# Recognizing a loop-rich site on a PemK/MazF toxin

A surface built mostly from loops offers a binder exposed backbone, scattered nonpolar side chains and charges of both signs. Covering it means displacing water without stranding polar groups. Here an antibody Fv meets such a surface on a PemK/MazF family toxin from a type II toxin-antitoxin system. All structures and binding changes are computed predictions, not laboratory measurements.

Target sequence: MTYNNVFTHRKDRIYCQPHFFILNKGNNSGKPLKEPCPNCFVITVKTDEEAENLYWIALSLWKSKLWHQYLIGSVIPFIRLNDFKSTFRNKVISIYKEHNKHLENVEKLNKFEDLKSIYNKNIDAIERIKAAILQYYI

Starting design: VH: QITLKESGPTLVKPTQTLTLTCTFSGFSLSTTGVRISWIRQPPGKALEWLALIDYNGPTANNPSLKSRLTVTKDTSKNQVVLTMTNMDPVDTATYYCARSKRYTYFDYWGQGTLVTVSS VL: DIQMTQSPSSLSTSVGDRVTITCRASQGENTAAAWYQQKPGKAPKLLIYEDSKLQSGVASRFSGSGSGTDFTFTISSLQPEDVATYFCQQSSVQTPTFGQGTKLEIK

A model of the two together, with the target as the first chain:
Amino acid sequence: MTYNNVFTHRKDRIYCQPHFFILNKGNNSGKPLKEPCPNCFVITVKTDEEAENLYWIALSLWKSKLWHQYLIGSVIPFIRLNDFKSTFRNKVISIYKEHNKHLENVEKLNKFEDLKSIYNKNIDAIERIKAAILQYYI
Amino acid sequence: QITLKESGPTLVKPTQTLTLTCTFSGFSLSTTGVRISWIRQPPGKALEWLALIDYNGPTANNPSLKSRLTVTKDTSKNQVVLTMTNMDPVDTATYYCARSKRYTYFDYWGQGTLVTVSS
Amino acid sequence: DIQMTQSPSSLSTSVGDRVTITCRASQGENTAAAWYQQKPGKAPKLLIYEDSKLQSGVASRFSGSGSGTDFTFTISSLQPEDVATYFCQQSSVQTPTFGQGTKLEIK
């Protein structure tokens, strides 16, 4: 019962179940995170597979800018815990109606993240080579 | 291979502080998701989780014992240290260190060390 | 904290028999169980995690399942080397908790 397991993260709290975090303040509210921050919710689930599936759902919802309509506050926008819980639950239920499609999409997204990581490593290597060449002028 | 081994005194007097060291190999505590826990088992009794240290450095203690327990690490030596204050004869147990990865299911255990607390 | 109540406390049965051990969590948190085998004088060995997943190197005669607050561990055909104490474990959000154990003997 994953929806009963969404709550505000507190400093130094350690979680003994599969979990991830959701940023809850700023313009990027709703962004899933692998590591905690001072202003986040935590979602705990039963299995590591479920955590991965929900993480990708959360990432997809955030990239689709879903949470922009729920931002509250004139100075620093934020999402209320109960608004997040109800909306996320409803979206998860809707997406799980086509669970196989979601799993296929997750596999595709994982492959693209792996490819992106390789390209970033290559970019970093090129920048190091450029820096070595430029040492000539120092 | 992955191994863990507990070391420290086997006999402690009441009120003294126990210091146990877990020395491990085959993995790094710096690896994301890795945790090392201390777990004890009094003779003939159930296992009791004591404390853990997370790969990032945060620790958690069993609430029933929290003021008595401190866990620290030395990543360069592959060691985790448990300090338990004010030992009492009821604390006589075999003490284990155990690894978990991402979540708290203990896939590798040390052999354990019996610590006897008596006058 | 969640407490795990394990049943039976001891069991004596014959080689080849099917063995069933149960655990009940004190409250309905959405958590998975793990099962351990402990032989005398030895550290526990993880057999089953996430209710039903078999740890690498563990014989296929061991299995597990879970529903709500009820968790079951099964040995499909008891072997002589399976004489041990078995216990369940779950983690609440904060604290791992172990069952009291089931001592398994052969008649």
């Amino acid at each position: 019962m994953t929806y009963n397991n969404v709550f505000t993260h507190r400093k130094d709290r350690i979680y003994c179940q599969p979990h991830f975090f959701i940023l809850n303040k700023g313009n990027n509210s709703g962004k899933p995170l692998k590591e905690p921050c001072p202003n986040c919710f935590v979602i705990t689930v039963k299995t590591d597979e479920e955590a991965e599936n929900l993480y990708w759902i959360a990432l997809s919802l955030w990239k689709s800018k879903l949470w922009h309509q729920y931002l509250i506050g004139s100075v620093i926008p934020f999402i209320r815990l109960n608004d997040f819980k109800s909306t996320f639950r409803n979206k998860v239920i809707s997406i799980y109606k086509e669970h196989n499609k979601h799993l296929e999409n997750v596999e595709k997204l994982n492959k693209f993240e792996d490819l992106k990581s390789i390209y970033n490593k290559n970019i970093d290597a090129i920048e190091r080579i450029k820096a070595a060449i430029l040492q000539y002028y120092i | 291979q992955i191994t863990l081994k507990e070391s420290g005194p086997t006999l402690v007097k009441p009120t003294q502080t126990l210091t146990l060291t877990c020395t491990f190999s085959g993995f790094s505590l710096s690896t994301t998701g890795v945790r090392i826990s201390w777990i004890r088992q009094p003779p003939g009794k159930a296992l009791e989780w004591l404390a853990l240290i997370d790969y990032n450095g945060p620790t958690a203690n069993n609430p029933s014992l929290k003021s008595r327990l401190t866990v620290t690490k030395d990543t360069s030596k592959n060691q985790v240290v448990l300090t338990m204050t004010n030992m009492d004869p009821v604390d006589t147990a075999t003490y284990y260190c155990a690894r978990s990865k991402r979540y708290t299911y203990f896939d590798y255990w040390g052999q354990g060390t019996l610590v006897t607390v008596s006058s | 904290d969640i407490q795990m109540t394990q049943s039976p406390s001891s069991l004596s049965t014959s080689v080849g028999d099917r063995v069933t051990i149960t655990c009940r969590a004190s409250q309905g948190e959405n958590t998975a169980a793990a099962w351990y085998q402990q032989k005398p004088g030895k550290a526990p060995k993880l057999l089953i995690y996430e209710d039903s997943k078999l740890q690498s190197g563990v014989a296929s005669r061991f299995s597990g399942s879970g529903s709500g607050t009820d968790f079951t561990f099964t040995i499909s055909s008891l072997q002589p080397e399976d004489v041990a104490t078995y216990f369940c474990q779950q983690s609440s959000v904060q604290t791992p908790t172990f069952g009291q154990g089931t001592k398994l003997e052969i008649k």

Numbering runs sequentially along each chain rather than by an antibody scheme. Binder residues are marked VH or VL, and unmarked residues belong to the target. Each step is compared with the working design, the best so far.

## The VH loops and their neighbors

Step 1 makes VH N56->Y in CDR-H2, where the asparagine only grazes the target's E35. The modelled interface deteriorates. The variant cannot be placed reliably, so its contacts offer no explanation.

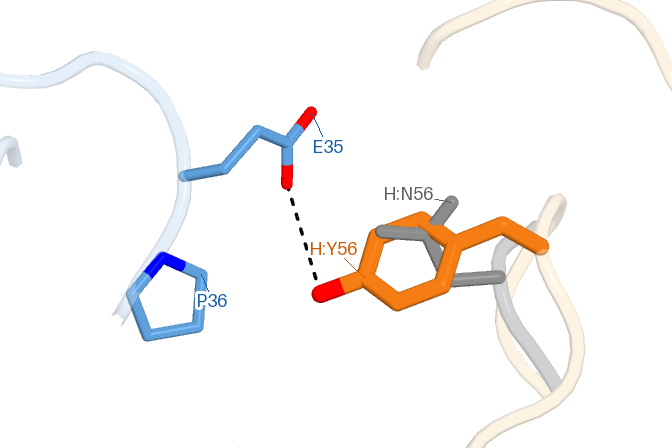
VH N56->Y near E35 and P36, with the old side chain gray, the new one orange and target residues blue. In every panel, a dashed line is a polar contact in that particular model; only those that persist from model to model count as bonds in the text.

Step 2 combines VH P58->L + VH R102->L. The proline rests on I14, and the CDR-H3 arginine lies against D48 in a salt bridge. This variant is predicted to bind worse. Its pose is uncertain, and the step cannot separate the two substitutions.

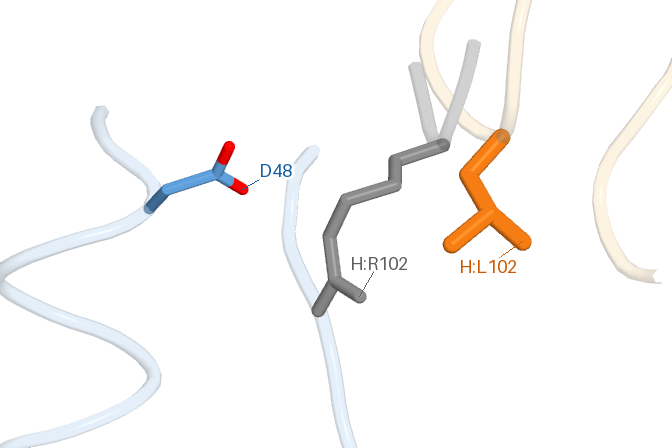
VH R102->L beside the target's D48.

In step 3, VH Y55->E + VL A32->E replaces a tyrosine hydrogen-bonded to E35 and an alanine lying against K46. The modelled interface deteriorates sharply, with no dependable pose. Repulsion from E35 or crowding near K46 could be responsible.

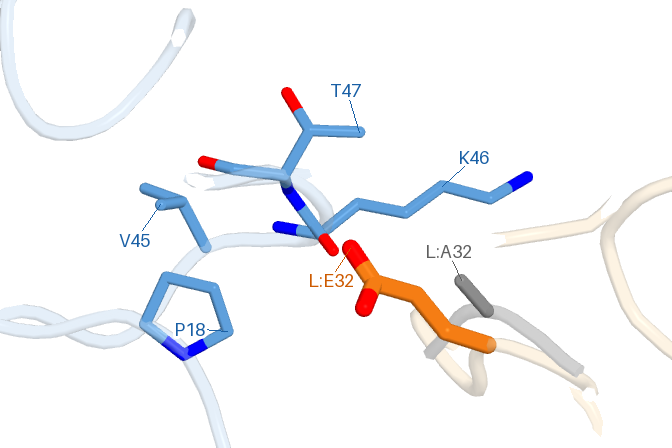
VL A32->E laid onto the earlier design's pose, with the target's P18, V45, K46 and T47.

Step 4 tries VH R35->Y + VH T104->K. The CDR-H1 arginine hydrogen-bonds to the backbone of Y15, and the CDR-H3 threonine sits against C16. The pair is predicted to bind far worse. No trustworthy pose emerges, though a lost backbone bond or a lysine forced against C16 would plausibly be costly. The starting sequence remains the working design.

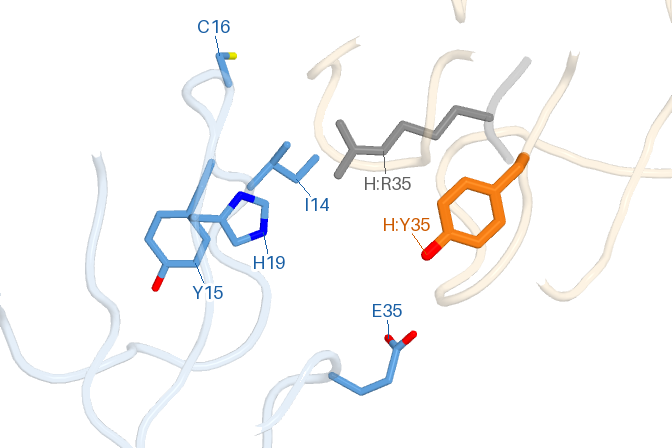
VH R35->Y among the target's I14, Y15, C16, H19 and E35.

## Around the target's E35 and K46

Step 5 introduces VH N56->K + VL S91->R, replacing the asparagine at the edge of E35 and a CDR-L3 serine against C16. The modelled interface improves, and both substitutions are kept. The lysine forms a salt bridge with E35, while the arginine rests on P18 and hydrogen-bonds to the K46 backbone. Elsewhere VL N30 meets V45, VL E50 approaches the like-charged D48, VL P96 loosens from C16, and VH Y55 and VH Y103 lose hydrogen bonds. The longer side chains may help by reaching new partners, but neither can be credited alone.

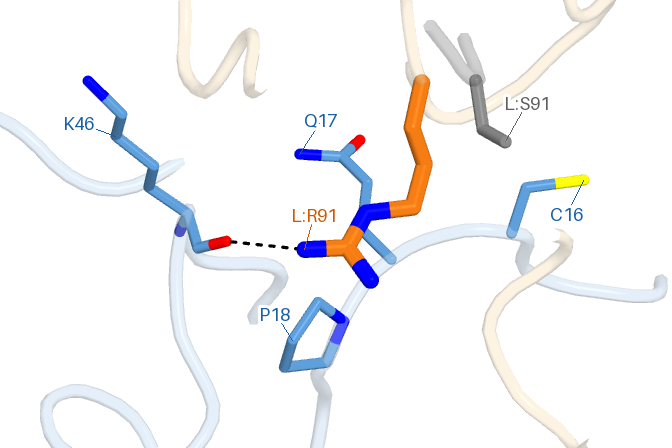
VL S91->R with the target's C16, Q17, P18 and K46.

Step 6 is VL T31->V, at a CDR-L1 threonine in marginal contact with K46. The variant is predicted to bind better and becomes the working design. The valine's backbone hydrogen-bonds to K46, and VH Y103 regains its bond to D48. Since a valine side chain cannot form hydrogen bonds, it probably acts through the seating of the loop.

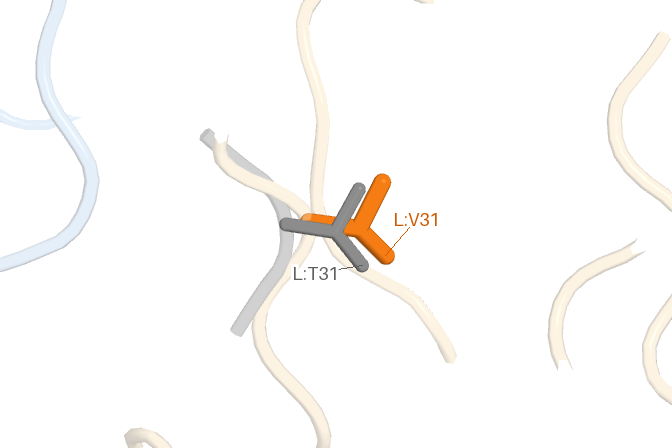
VL T31->V, with no target residue near enough to be drawn.

## The target loop from D12 to C16

Step 7 pairs VH P58->L + VH T104->S. The proline now touches D12 and I14, and the threonine touches C16. The modelled interface improves, so both are carried forward. The new residues keep the same partners, while VH Y103 settles against C16 and loses its bond to D48. A subtly better fit is possible, but the contacts do not clearly explain the gain.

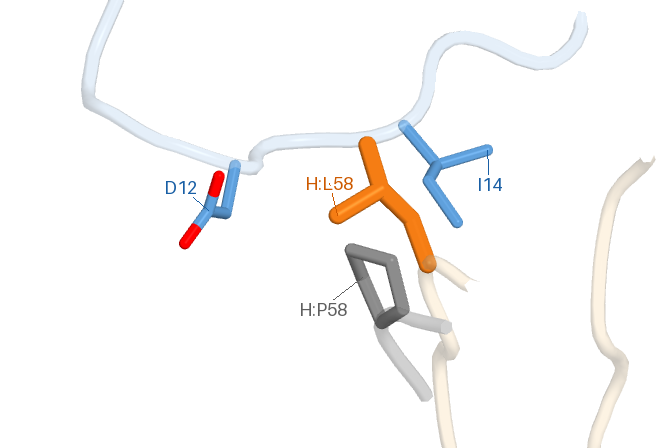
VH P58->L beside the target's D12 and I14.

In step 8, VH R35->N + VH L58->D replaces the arginine bonded to the Y15 backbone and the leucine against D12 and I14. Predicted binding is far worse. The asparagine finds no steady partner, and the aspartate retains only I14. Asparagine is probably too short to reach Y15, and a carboxylate near D12 may add repulsion.

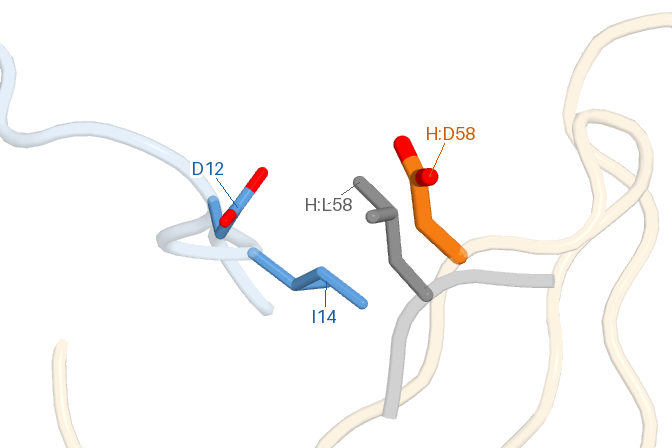
VH L58->D beside the target's D12 and I14.

Step 9 makes VL P96->I in CDR-L3, where the proline now only brushes C16. The modelled interface improves, and isoleucine joins the working design. It fits against C16, while VL V93 gains a backbone-to-backbone bond with C16, VL Q94 meets R13 and the VL E29 backbone bonds to Q17. Backbone bonds from VL V31 to K46 and from VL V93 to Q17 disappear. Fuller nonpolar contact may help seat CDR-L3 along the target loop.

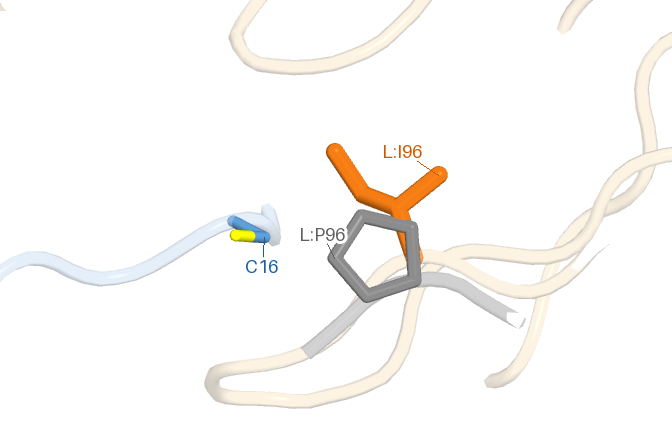
VL P96->I next to the target's C16.

## Salt bridges and backbone contacts

Step 10, VH K56->L + VL D51->Q, changes the salt-bridge partners of E35 and K46, respectively. The modelled interface deteriorates greatly. Each replacement makes only glancing contact with the former partner. Lost charge pairing is the likely cause, although the bridges need not matter equally.

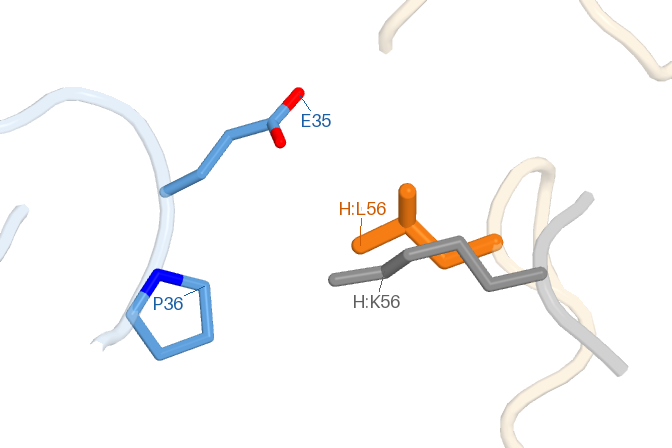
VH K56->L near the target's E35 and P36.

Step 11 applies VH R35->M + VH S104->I to residues that hydrogen-bond to the backbone of Y15 and C16, respectively. The result is predicted to bind worse. Methionine skims I14 and isoleucine lies against C16, but neither side chain replaces the lost bond, which may leave target backbone unsatisfied.

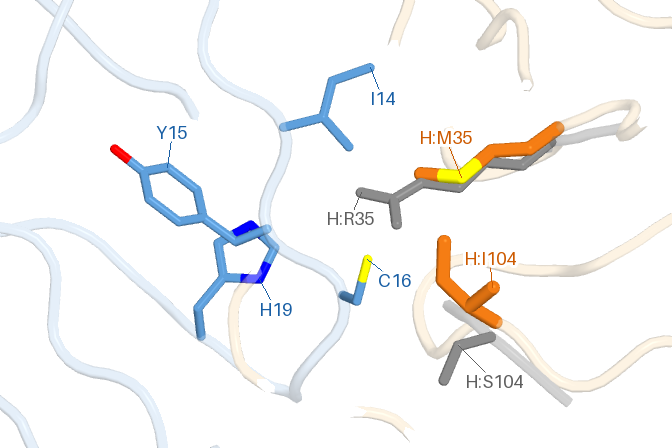
VH R35->M + VH S104->I with the target's I14, Y15, C16 and H19.

Step 12 tests VH R35->Q + VL R91->Y. The VH arginine holds the Y15 backbone. The VL arginine spans Q17 and P18, bonds to the K46 backbone and uses its own backbone to bond to Q17. The modelled interface deteriorates markedly. Glutamine hardly reaches I14, and tyrosine shifts onto C16 while keeping the Q17 bond. Other hydrogen bonds rearrange, and VL N30 leaves V45 and K46. Losing the arginines' reach to target backbone may explain the decline, with their shares unresolved.

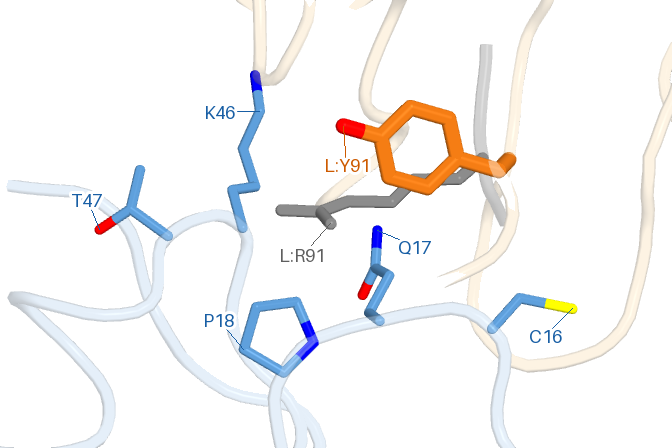
VL R91->Y with the target's C16, Q17, P18, K46 and T47.

## Around the target's D48

Step 13 makes VL E50->N in CDR-L2. The glutamate rests on T47 and hydrogen-bonds to the backbone of D48, close to that residue's negative charge. The variant is predicted to bind worse. Asparagine keeps the T47 contact and removes the like-charge pairing but loses the bond, which apparently outweighs the repulsion.

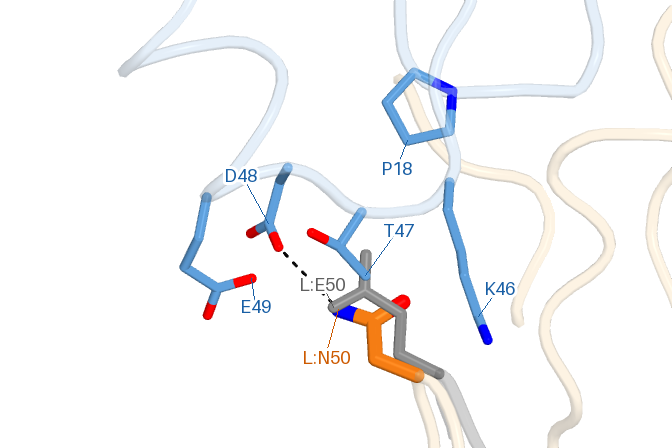
VL E50->N among the target's P18, K46, T47, D48 and E49.

Step 14 takes VH R102->L alone, replacing the arginine salt-bridged to D48. Predicted binding is essentially unchanged, and the working design keeps arginine. Leucine scarcely contacts D48, so the bridge seems to add little, perhaps because water competes well for both charges.

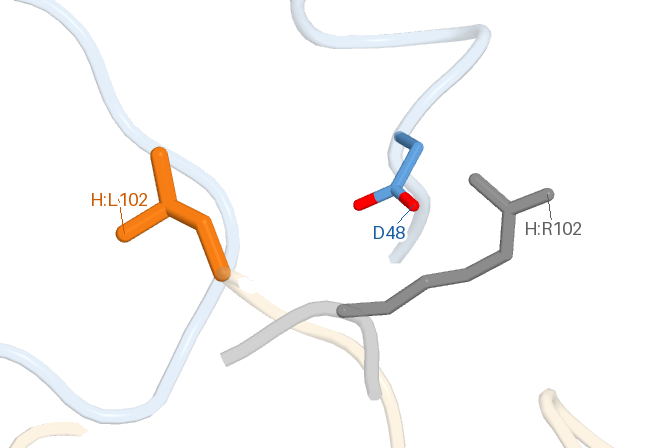
VH R102->L and the target's D48.

## The target surface from I14 to P18

In step 15, VH A60->S + VL I96->V alters an alanine at the fringe of I14 and the isoleucine against C16. The modelled interface is about as good as before, and neither is adopted. Serine comes against I14 as valine recedes from C16. The effects may be small or may cancel.

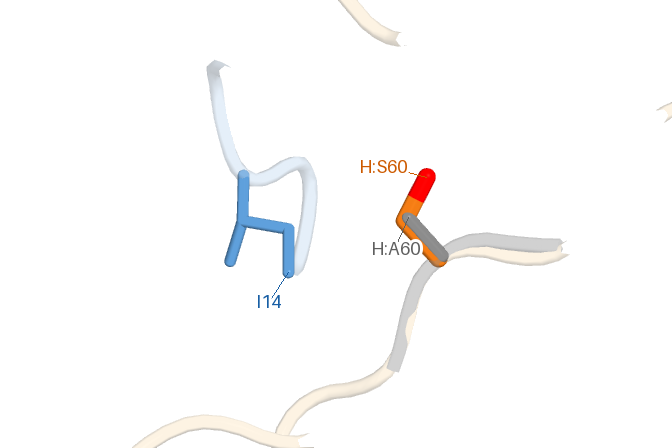
VH A60->S beside the target's I14.

Step 16, VH K56->N + VL R91->N, replaces the lysine paired with E35 and the arginine touching Q17, P18 and the K46 backbone. Predicted binding holds roughly level, and the working design stands. VH N56 is nearly out of contact with E35, but VL N91 lies against C16, hydrogen-bonds to its backbone and retains the Q17 bond. The new bond may compensate, or the lost contacts may be worth little.

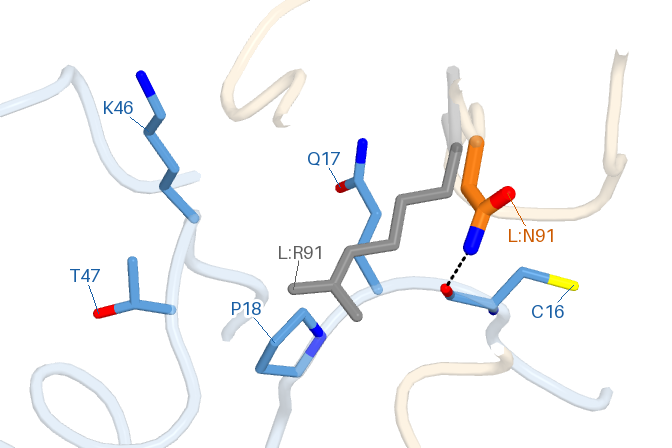
VL R91->N with the target's C16, Q17, P18, K46 and T47.

Step 17 makes VH L52->M + VL R91->D, changing a leucine against I14 and that same arginine. The variant is predicted to bind far worse. Methionine still touches I14. Aspartate lies against C16 and keeps the Q17 bond but lacks asparagine's bond to the C16 backbone, and VL E29 loses its bond to Q17. A poorly solvated carboxylate is a plausible cause, though methionine may contribute.

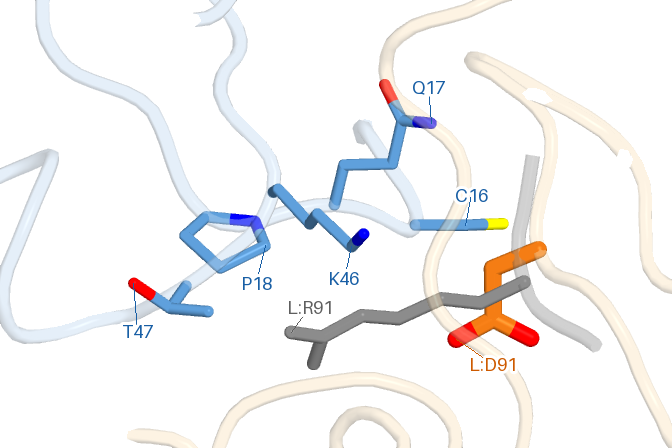
VL R91->D with the target's C16, Q17, P18, K46 and T47.

## The whole interface

The best design overall is the one reached in step 9, carrying VH N56->K + VH P58->L + VH T104->S + VL T31->V + VL S91->R + VL P96->I. It is predicted to bind far better than the start, with moderate confidence in the modelled interface.

Final design: VH: QITLKESGPTLVKPTQTLTLTCTFSGFSLSTTGVRISWIRQPPGKALEWLALIDYKGLTANNPSLKSRLTVTKDTSKNQVVLTMTNMDPVDTATYYCARSKRYSYFDYWGQGTLVTVSS VL: DIQMTQSPSSLSTSVGDRVTITCRASQGENVAAAWYQQKPGKAPKLLIYEDSKLQSGVASRFSGSGSGTDFTFTISSLQPEDVATYFCQQRSVQTITFGQGTKLEIK

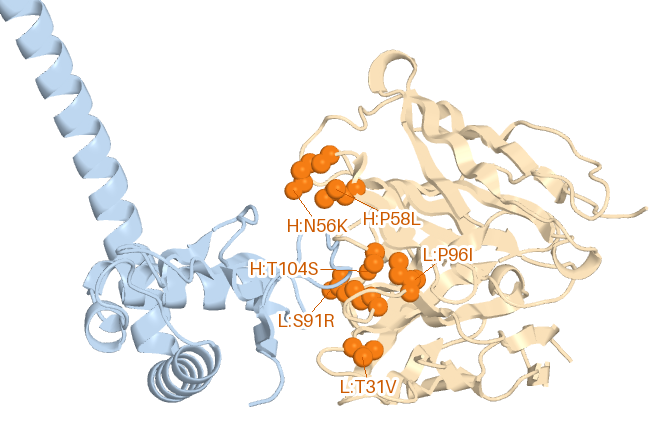
The final complex, with the target pale blue, the binder pale orange and side chains that differ from the start as orange spheres.

The predictions favor side chains that hydrogen-bond to this target's exposed backbone: VH R35 to Y15, VH S104 to C16 and VL E50 to D48. Only the glutamate is tested alone, but every variant lacking VH R35 is predicted to bind worse. VL position 91 accepts arginine or asparagine in the combinations tried, each able to donate a bond to target backbone.

Around these bonds, the favored design uses aliphatic side chains: VL I96 against C16, VH L52 and VH L58 against I14, and VL V31 in CDR-L1. Salt bridges appear unequal. Those from VH R102 to D48 and, when VL N91 is present, from VH K56 to E35 look dispensable, which indirectly suggests preserving the one from VL D51 to K46.

The predictions disfavor tyrosine at VH position 56 and every tested pair that introduces a carboxylate. Above all, they argue against giving up a side chain's bond to target backbone without a replacement, even to relieve an apparent charge conflict.